# Review of minibinder variants against a YolD-like protein

The target was a YolD-like protein from Bacillaceae: MFEPKPVFTTKPVQSQIMPEIIKGMLDSIMDMKRVTKVDYLQTFDISISSNGKNTYINHSQEEPHFRKQLTLTNVNNTFKGTVFIIDDSKTITVMLAEEY

The starting design was an 88-residue minibinder: GPHEEGILLYVKKGDTEEQKREKAELFADALVKQFPDAVSDDPKEIEKLKKKLTEAFLNYLAKQKGGAVVFIFDKNAFKKLLKFFENQ

The site comprised an extended stretch of the target, P4 to T10, with a short strand at V7 to T9, and a helical surface including K11, Q14, P19, I22, K23, L26, D27, M30 and D31. The binder's first strand paired with the target strand, its first helix covered target P4 to P6, and side chains from its first two strands met the helical surface.

All structures and binding outcomes here were computed rather than measured. Each variant was compared with the parent, the best design at that point. Below, residues belong to the binder unless marked as the target's.

Variant 1. L26I changed a first-helix leucine that lay against target P4 and K5. Predicted recognition of the target improved over the parent, and the mutation was carried forward. Isoleucine kept both contacts and added target P6, suggesting that branching nearer the backbone fitted this proline-rich stretch better.

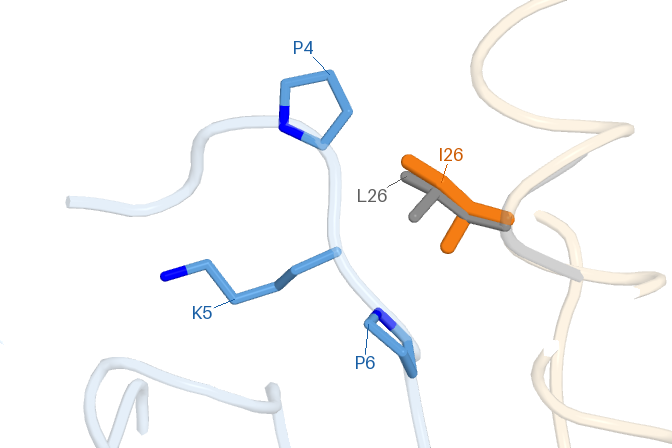
L26I is shown with the old side chain in gray, the new one in orange and target P4, K5 and P6 in blue. Here and below, any dashes link polar atoms that lie close in one sampled model; a bond that most other predictions lack is treated as absent in the text.

Variant 2. H3L/G6L/F71K replaced a loop histidine with no lasting contact, a glycine paired through its backbone with target T9, and a second-strand phenylalanine resting on target P19 and I22. With these mutations introduced, binding was predicted to weaken greatly, and the parent was retained. L3 reached target T10 and L6 target Q14, but K71 found no partner and the binder shifted. A charge facing a hydrophobic patch, or crowding at position 6, could have been responsible.

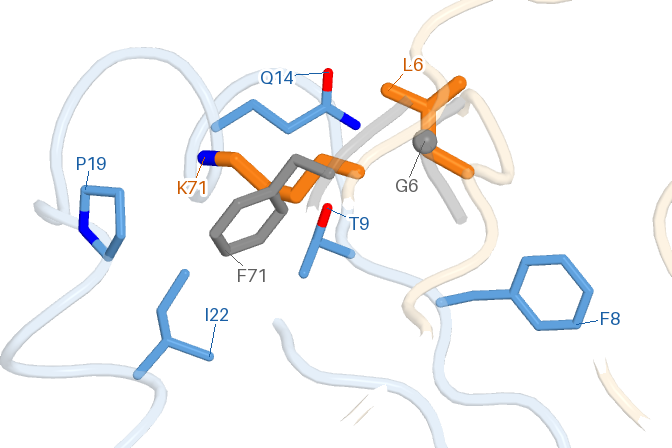
G6L and F71K are shown with target F8, T9, Q14, P19 and I22.

Variant 3. I7Y/V69W/F71L altered three strand residues: I7 touched target F8, V69 target P19 and K23, and F71 target P19 and I22. The modelled interaction suffered badly, and the variant was dropped. It could not be placed reliably on the target. The two new aromatic rings may have been too bulky, although neither was tested alone.

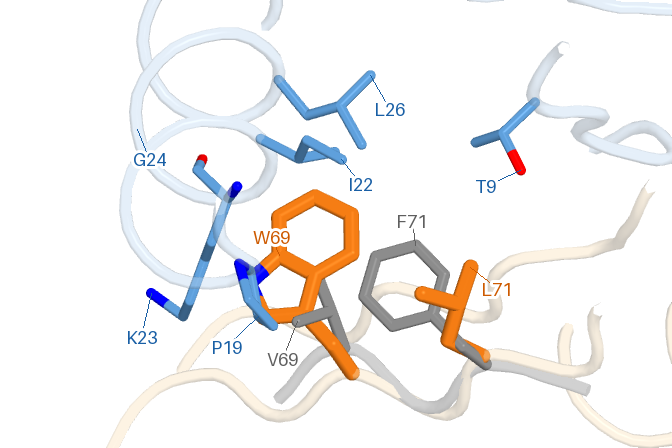
V69W and F71L are overlaid on the parent's pose beside target T9, P19, I22, K23 and L26.

Variant 4. I26Y/G67S changed the isoleucine covering target P4 to P6 and a loop glycine that grazed target K23. Following these mutations, the complex was predicted to be far less stable, so the parent stayed. No dependable binding arrangement emerged. Tyrosine may have overfilled the space beside the prolines, or the loop may have needed glycine's flexibility.

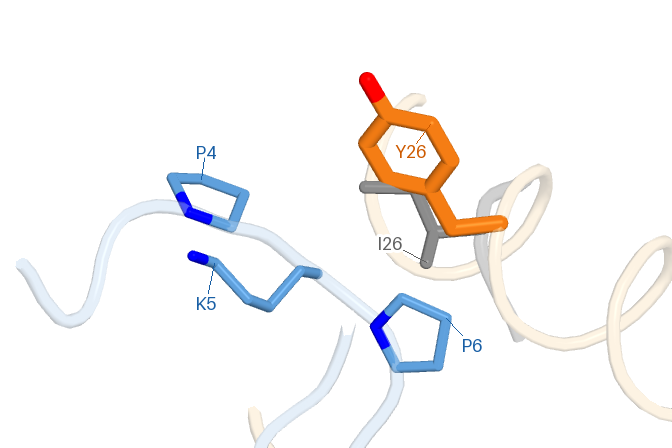
I26Y is shown with target P4, K5 and P6.

Variant 5. A30M lengthened a first-helix alanine that sat against target P6. The binder's predicted hold on the target was looser, and alanine was kept. Methionine touched target V7 and F8 as well as P6, so the contacts alone did not explain the loss. A long side chain may have been awkward to accommodate so near the paired strands.

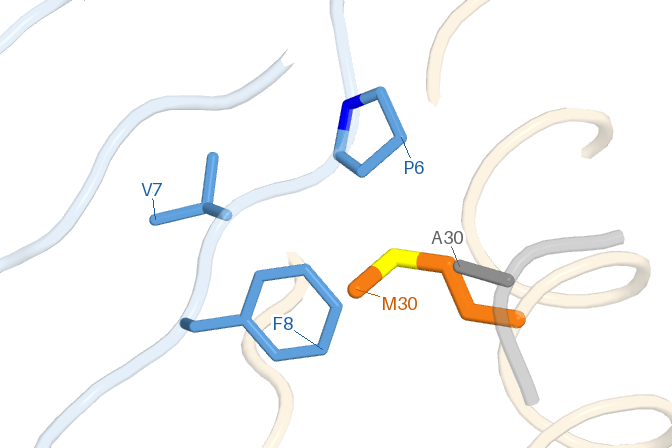
A30M is shown with target P6, V7 and F8.

Variant 6. A30L replaced the same alanine beside target P6. The modelled interface was plausibly much less stable, and the parent again stood. Leucine contacted target P6 and F8. Together with methionine, it pointed to a cramped position where a branched side chain was harder to fit than a flexible one.

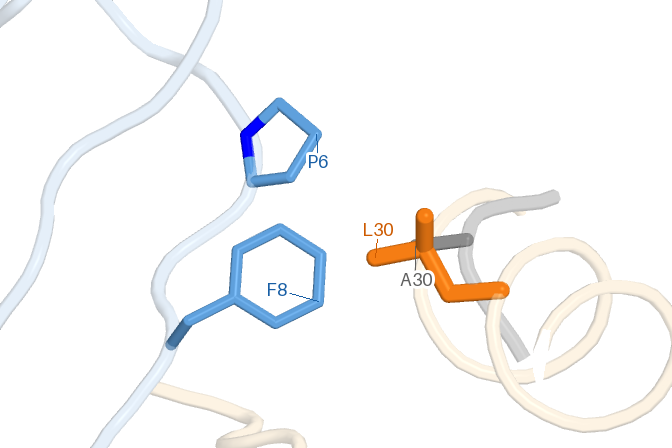
A30L is shown with target P6 and F8.

Variant 7. E5L/F71L changed a loop glutamate lying on target T10 and the phenylalanine on target P19 and I22. Computed recognition of the target improved, and this variant became the parent. L5 added target F8, while L71 kept target P19 but lost I22. Elsewhere, E4 met target K11 and L8 met target T9. Hydrophobic cover for the target's F8 ring was a plausible source of the gain, but the mutations were not separated.

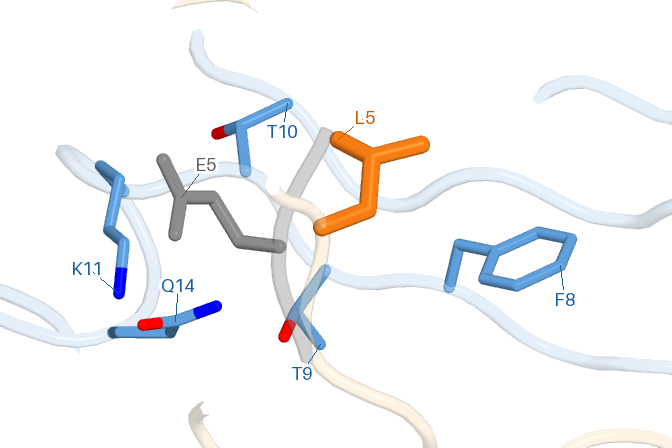
E5L is shown with target F8, T9, T10, K11 and Q14.

Variant 8. L5E/I26A/A77I altered the leucine on target F8 and T10, the isoleucine on target P4 to P6, and a third-helix alanine with no regular target contact. Once these were introduced, predicted binding weakened sharply, and none was kept. The binder's placement became uncertain, probably because hydrophobic packing was removed at both ends of the target's extended stretch.

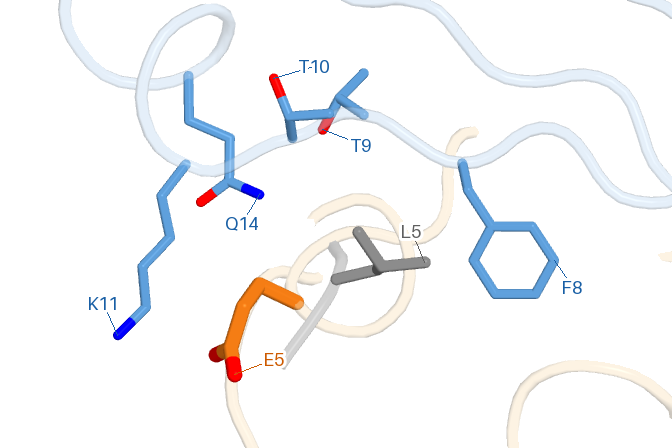
L5E is shown with target F8, T9, T10, K11 and Q14.

Variant 9. I26A alone shortened the side chain covering target P4 to P6. The predicted interaction suffered heavily, and isoleucine stayed. Alanine no longer held the target, and distant contacts also vanished, including the hydrogen bond from Y10 to the backbone of target D27. I26 therefore appeared to anchor the wider interface, and its removal could have sufficed to explain variant 8.

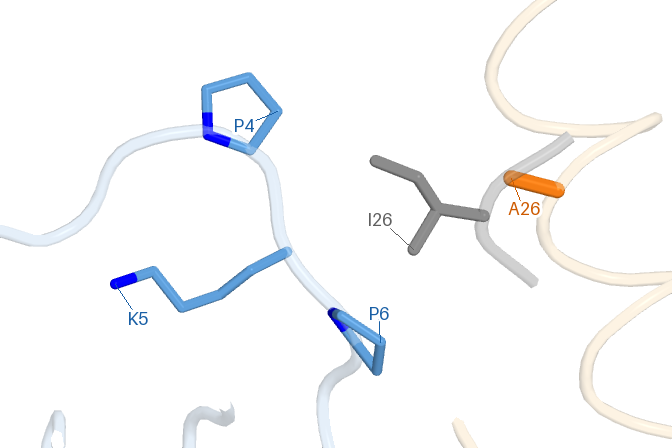
I26A is shown with target P4, K5 and P6.

Variant 10. E22F replaced a first-helix glutamate that leaned on target P4. Afterwards the modelled complex was about equally stable, and the parent was retained. Phenylalanine touched only the same proline, suggesting that this edge of the site offered a ring little extra surface.

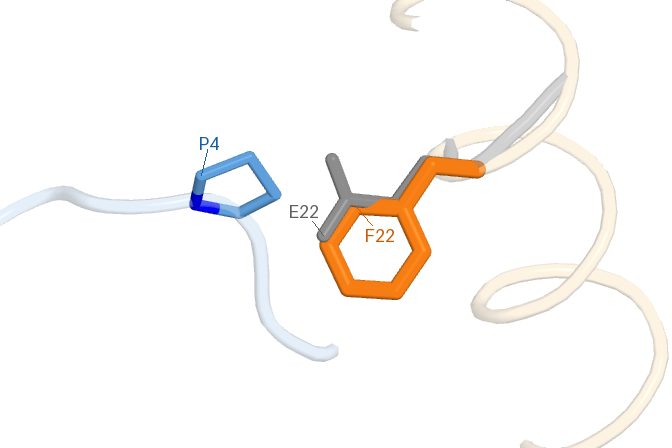
E22F is shown with target P4.

Variant 11. K12R/Q34M changed a loop lysine that touched target M30 and formed a salt bridge with target D31, and a first-helix glutamine that brushed target F8. The predicted hold was neither clearly tighter nor looser, and neither mutation was adopted. R12 added a salt bridge to target D27 and M34 settled on target F8, but G66 and V69 lost their contacts. Those losses, and arginine's closeness to the positive target R34, may have offset the gains.

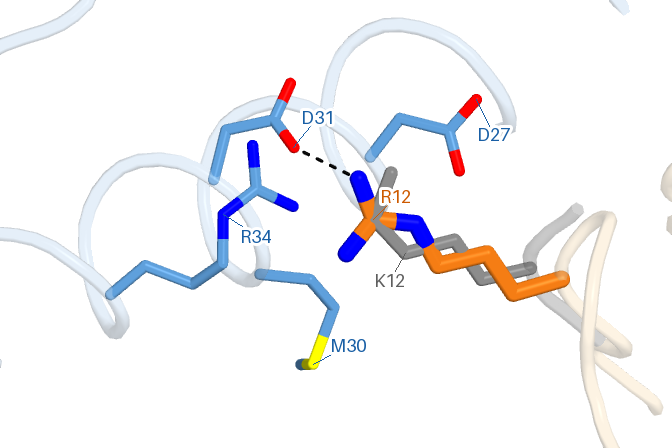
K12R is shown with target D27, M30, D31 and R34.

Variant 12. Y10H replaced a first-strand tyrosine that lay across target L26, D27 and M30 and hydrogen-bonded to that aspartate. The computed interface was plausibly as stable as before, and tyrosine was kept. Histidine retained contact with target L26 and a hydrogen bond to target D27. New packing by L8 and K12 on those two residues may have compensated for the smaller ring.

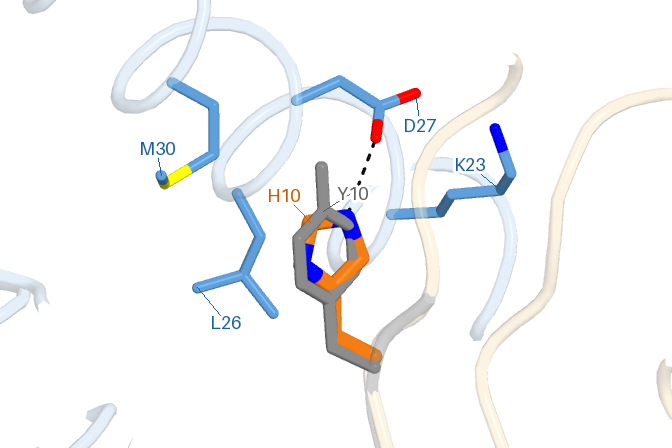
Y10H is shown with target K23, L26, D27 and M30.

Variant 13. E22V put a short, branched residue in place of the glutamate on target P4. Predicted recognition was about equal to that of the parent, which stayed. Valine only skimmed the proline, reinforcing the inference that position 22 contributed little.

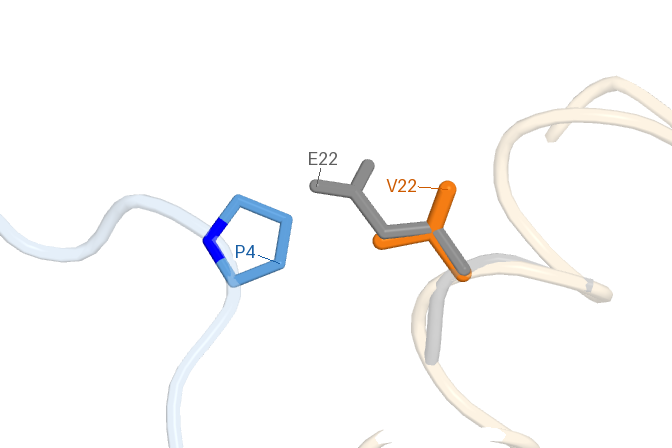
E22V is shown with target P4.

Variant 14. I7V/F73S/K83N changed the isoleucine on target F8, a loop phenylalanine on target Q14, and a third-helix lysine with no persistent contact. With these introduced, binding was predicted to improve, and the variant became the parent. V7 still touched target F8, S73 made a backbone hydrogen bond with target K11, and N83 remained uninvolved. Y10 gained target K23, Q34 gained target F8, and L71 moved from target P19 to T9, while A30 left target P6. Smaller side chains may have let the binder settle differently, though no single mutation could be credited.

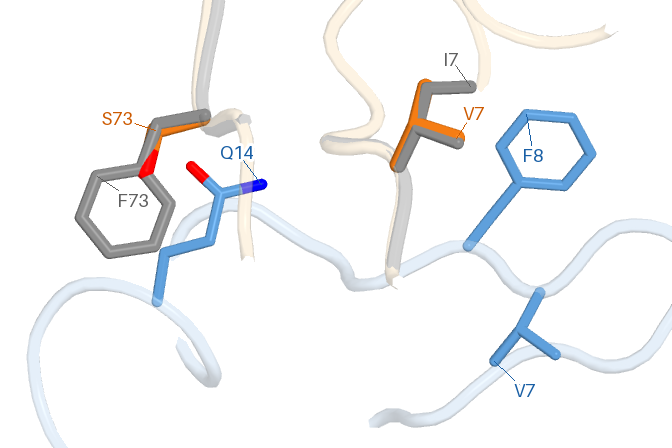
F73S and I7V are shown with target V7, F8 and Q14.

Variant 15. L5Q/K12Y replaced the leucine on target F8 and T10 and the lysine on target M30 and D31. The modelled interaction was essentially unaffected, and the parent was kept. Q5 lay against target F8 and T9, while Y12 kept target M30 and exchanged the salt bridge for a hydrogen bond to target D31. Unless opposing effects cancelled, neither leucine at 5 nor a charge at 12 seemed essential.

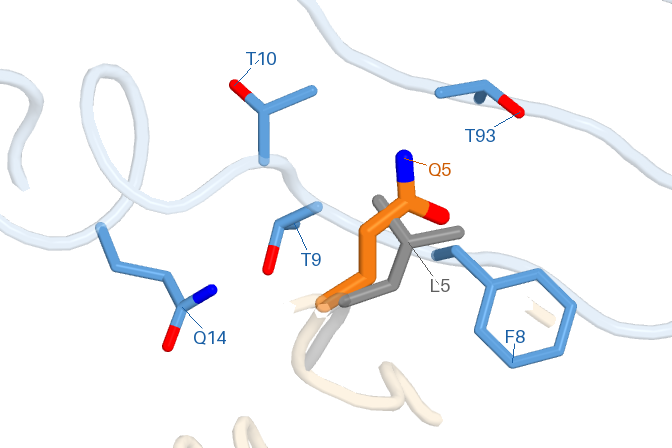
L5Q is shown with target F8, T9, T10, Q14 and T93.

Variant 16. L71V shortened the leucine that by then rested on target T9 and Q14. Following this mutation, the complex was predicted to be about as stable, and leucine stayed. Valine made only glancing contact with both, but V69 reached target I22 and S73 hydrogen-bonded to target Q14, perhaps making up the difference.

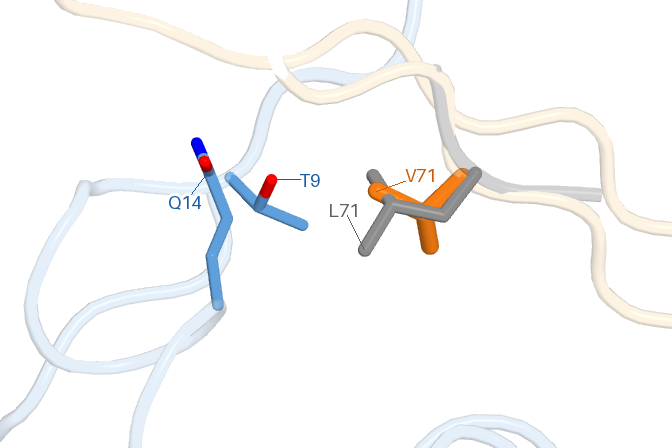
L71V is shown with target T9 and Q14.

Variant 17. G6L/V11E/Q34V altered the glycine paired with target T9, a first-strand valine just reaching target K23, and the glutamine on target F8. The predicted hold was far looser, and the variant was dropped. No trustworthy arrangement was obtained. G6L had now appeared in two large losses, consistent with crowding at the paired strands, but the new charge at 11 or valine's poor helix propensity at 34 could also have mattered.

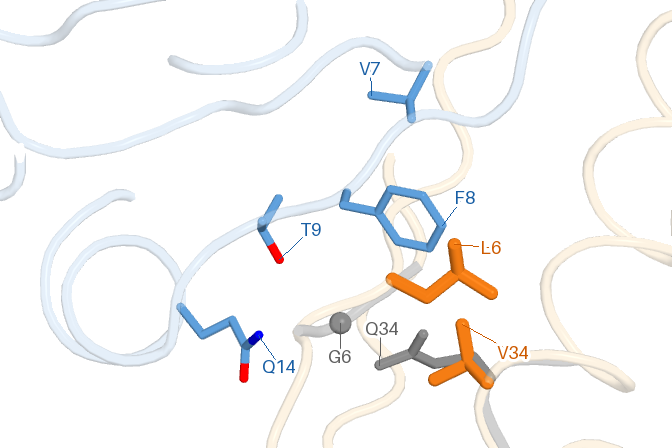
G6L and Q34V are overlaid on the parent's pose beside target V7, F8, T9 and Q14.

The best design was variant 14, carrying E5L/I7V/L26I/F71L/F73S/K83N. Its predicted binding was far better than that of the starting design, and its interface was modelled with confidence.

Its sequence was: GPHELGVLLYVKKGDTEEQKREKAEIFADALVKQFPDAVSDDPKEIEKLKKKLTEAFLNYLAKQKGGAVVLISDKNAFKKLLNFFENQ

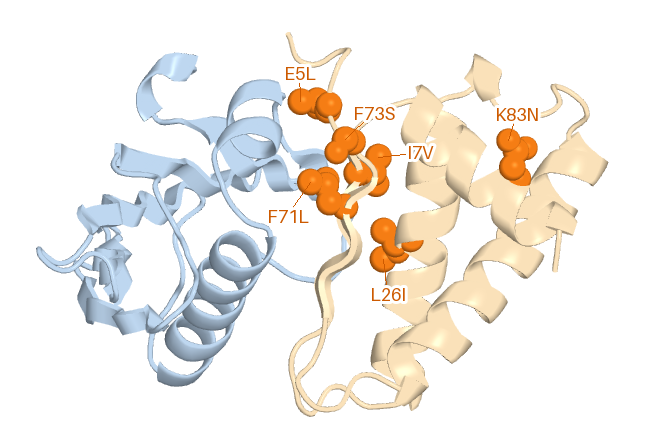
The whole final complex is shown with the target in pale blue, the binder in pale orange and side chains that differ from the start as orange spheres.

The predictions favored a binder that paired the backbone of G6 and L8 with target T9 and V7, and placed isoleucine at 26 over target P4 to P6. Around target F8, they favored leucine or glutamine at 5, a modest aliphatic residue at 7 and glutamine or methionine at 34. On the helical surface, they accepted a hydrogen-bonding ring at 10, a long side chain able to bond with target D31 at 12, valine at 69, leucine or valine at 71, and serine at 73. Position 22 was permissive.

They most clearly disfavored alanine at 26 and enlargement of A30. Leucine at 6, large aromatics at 7, 26 or 69, glutamate at 11 and lysine at 71 also looked worth avoiding, although each was seen only alongside other mutations.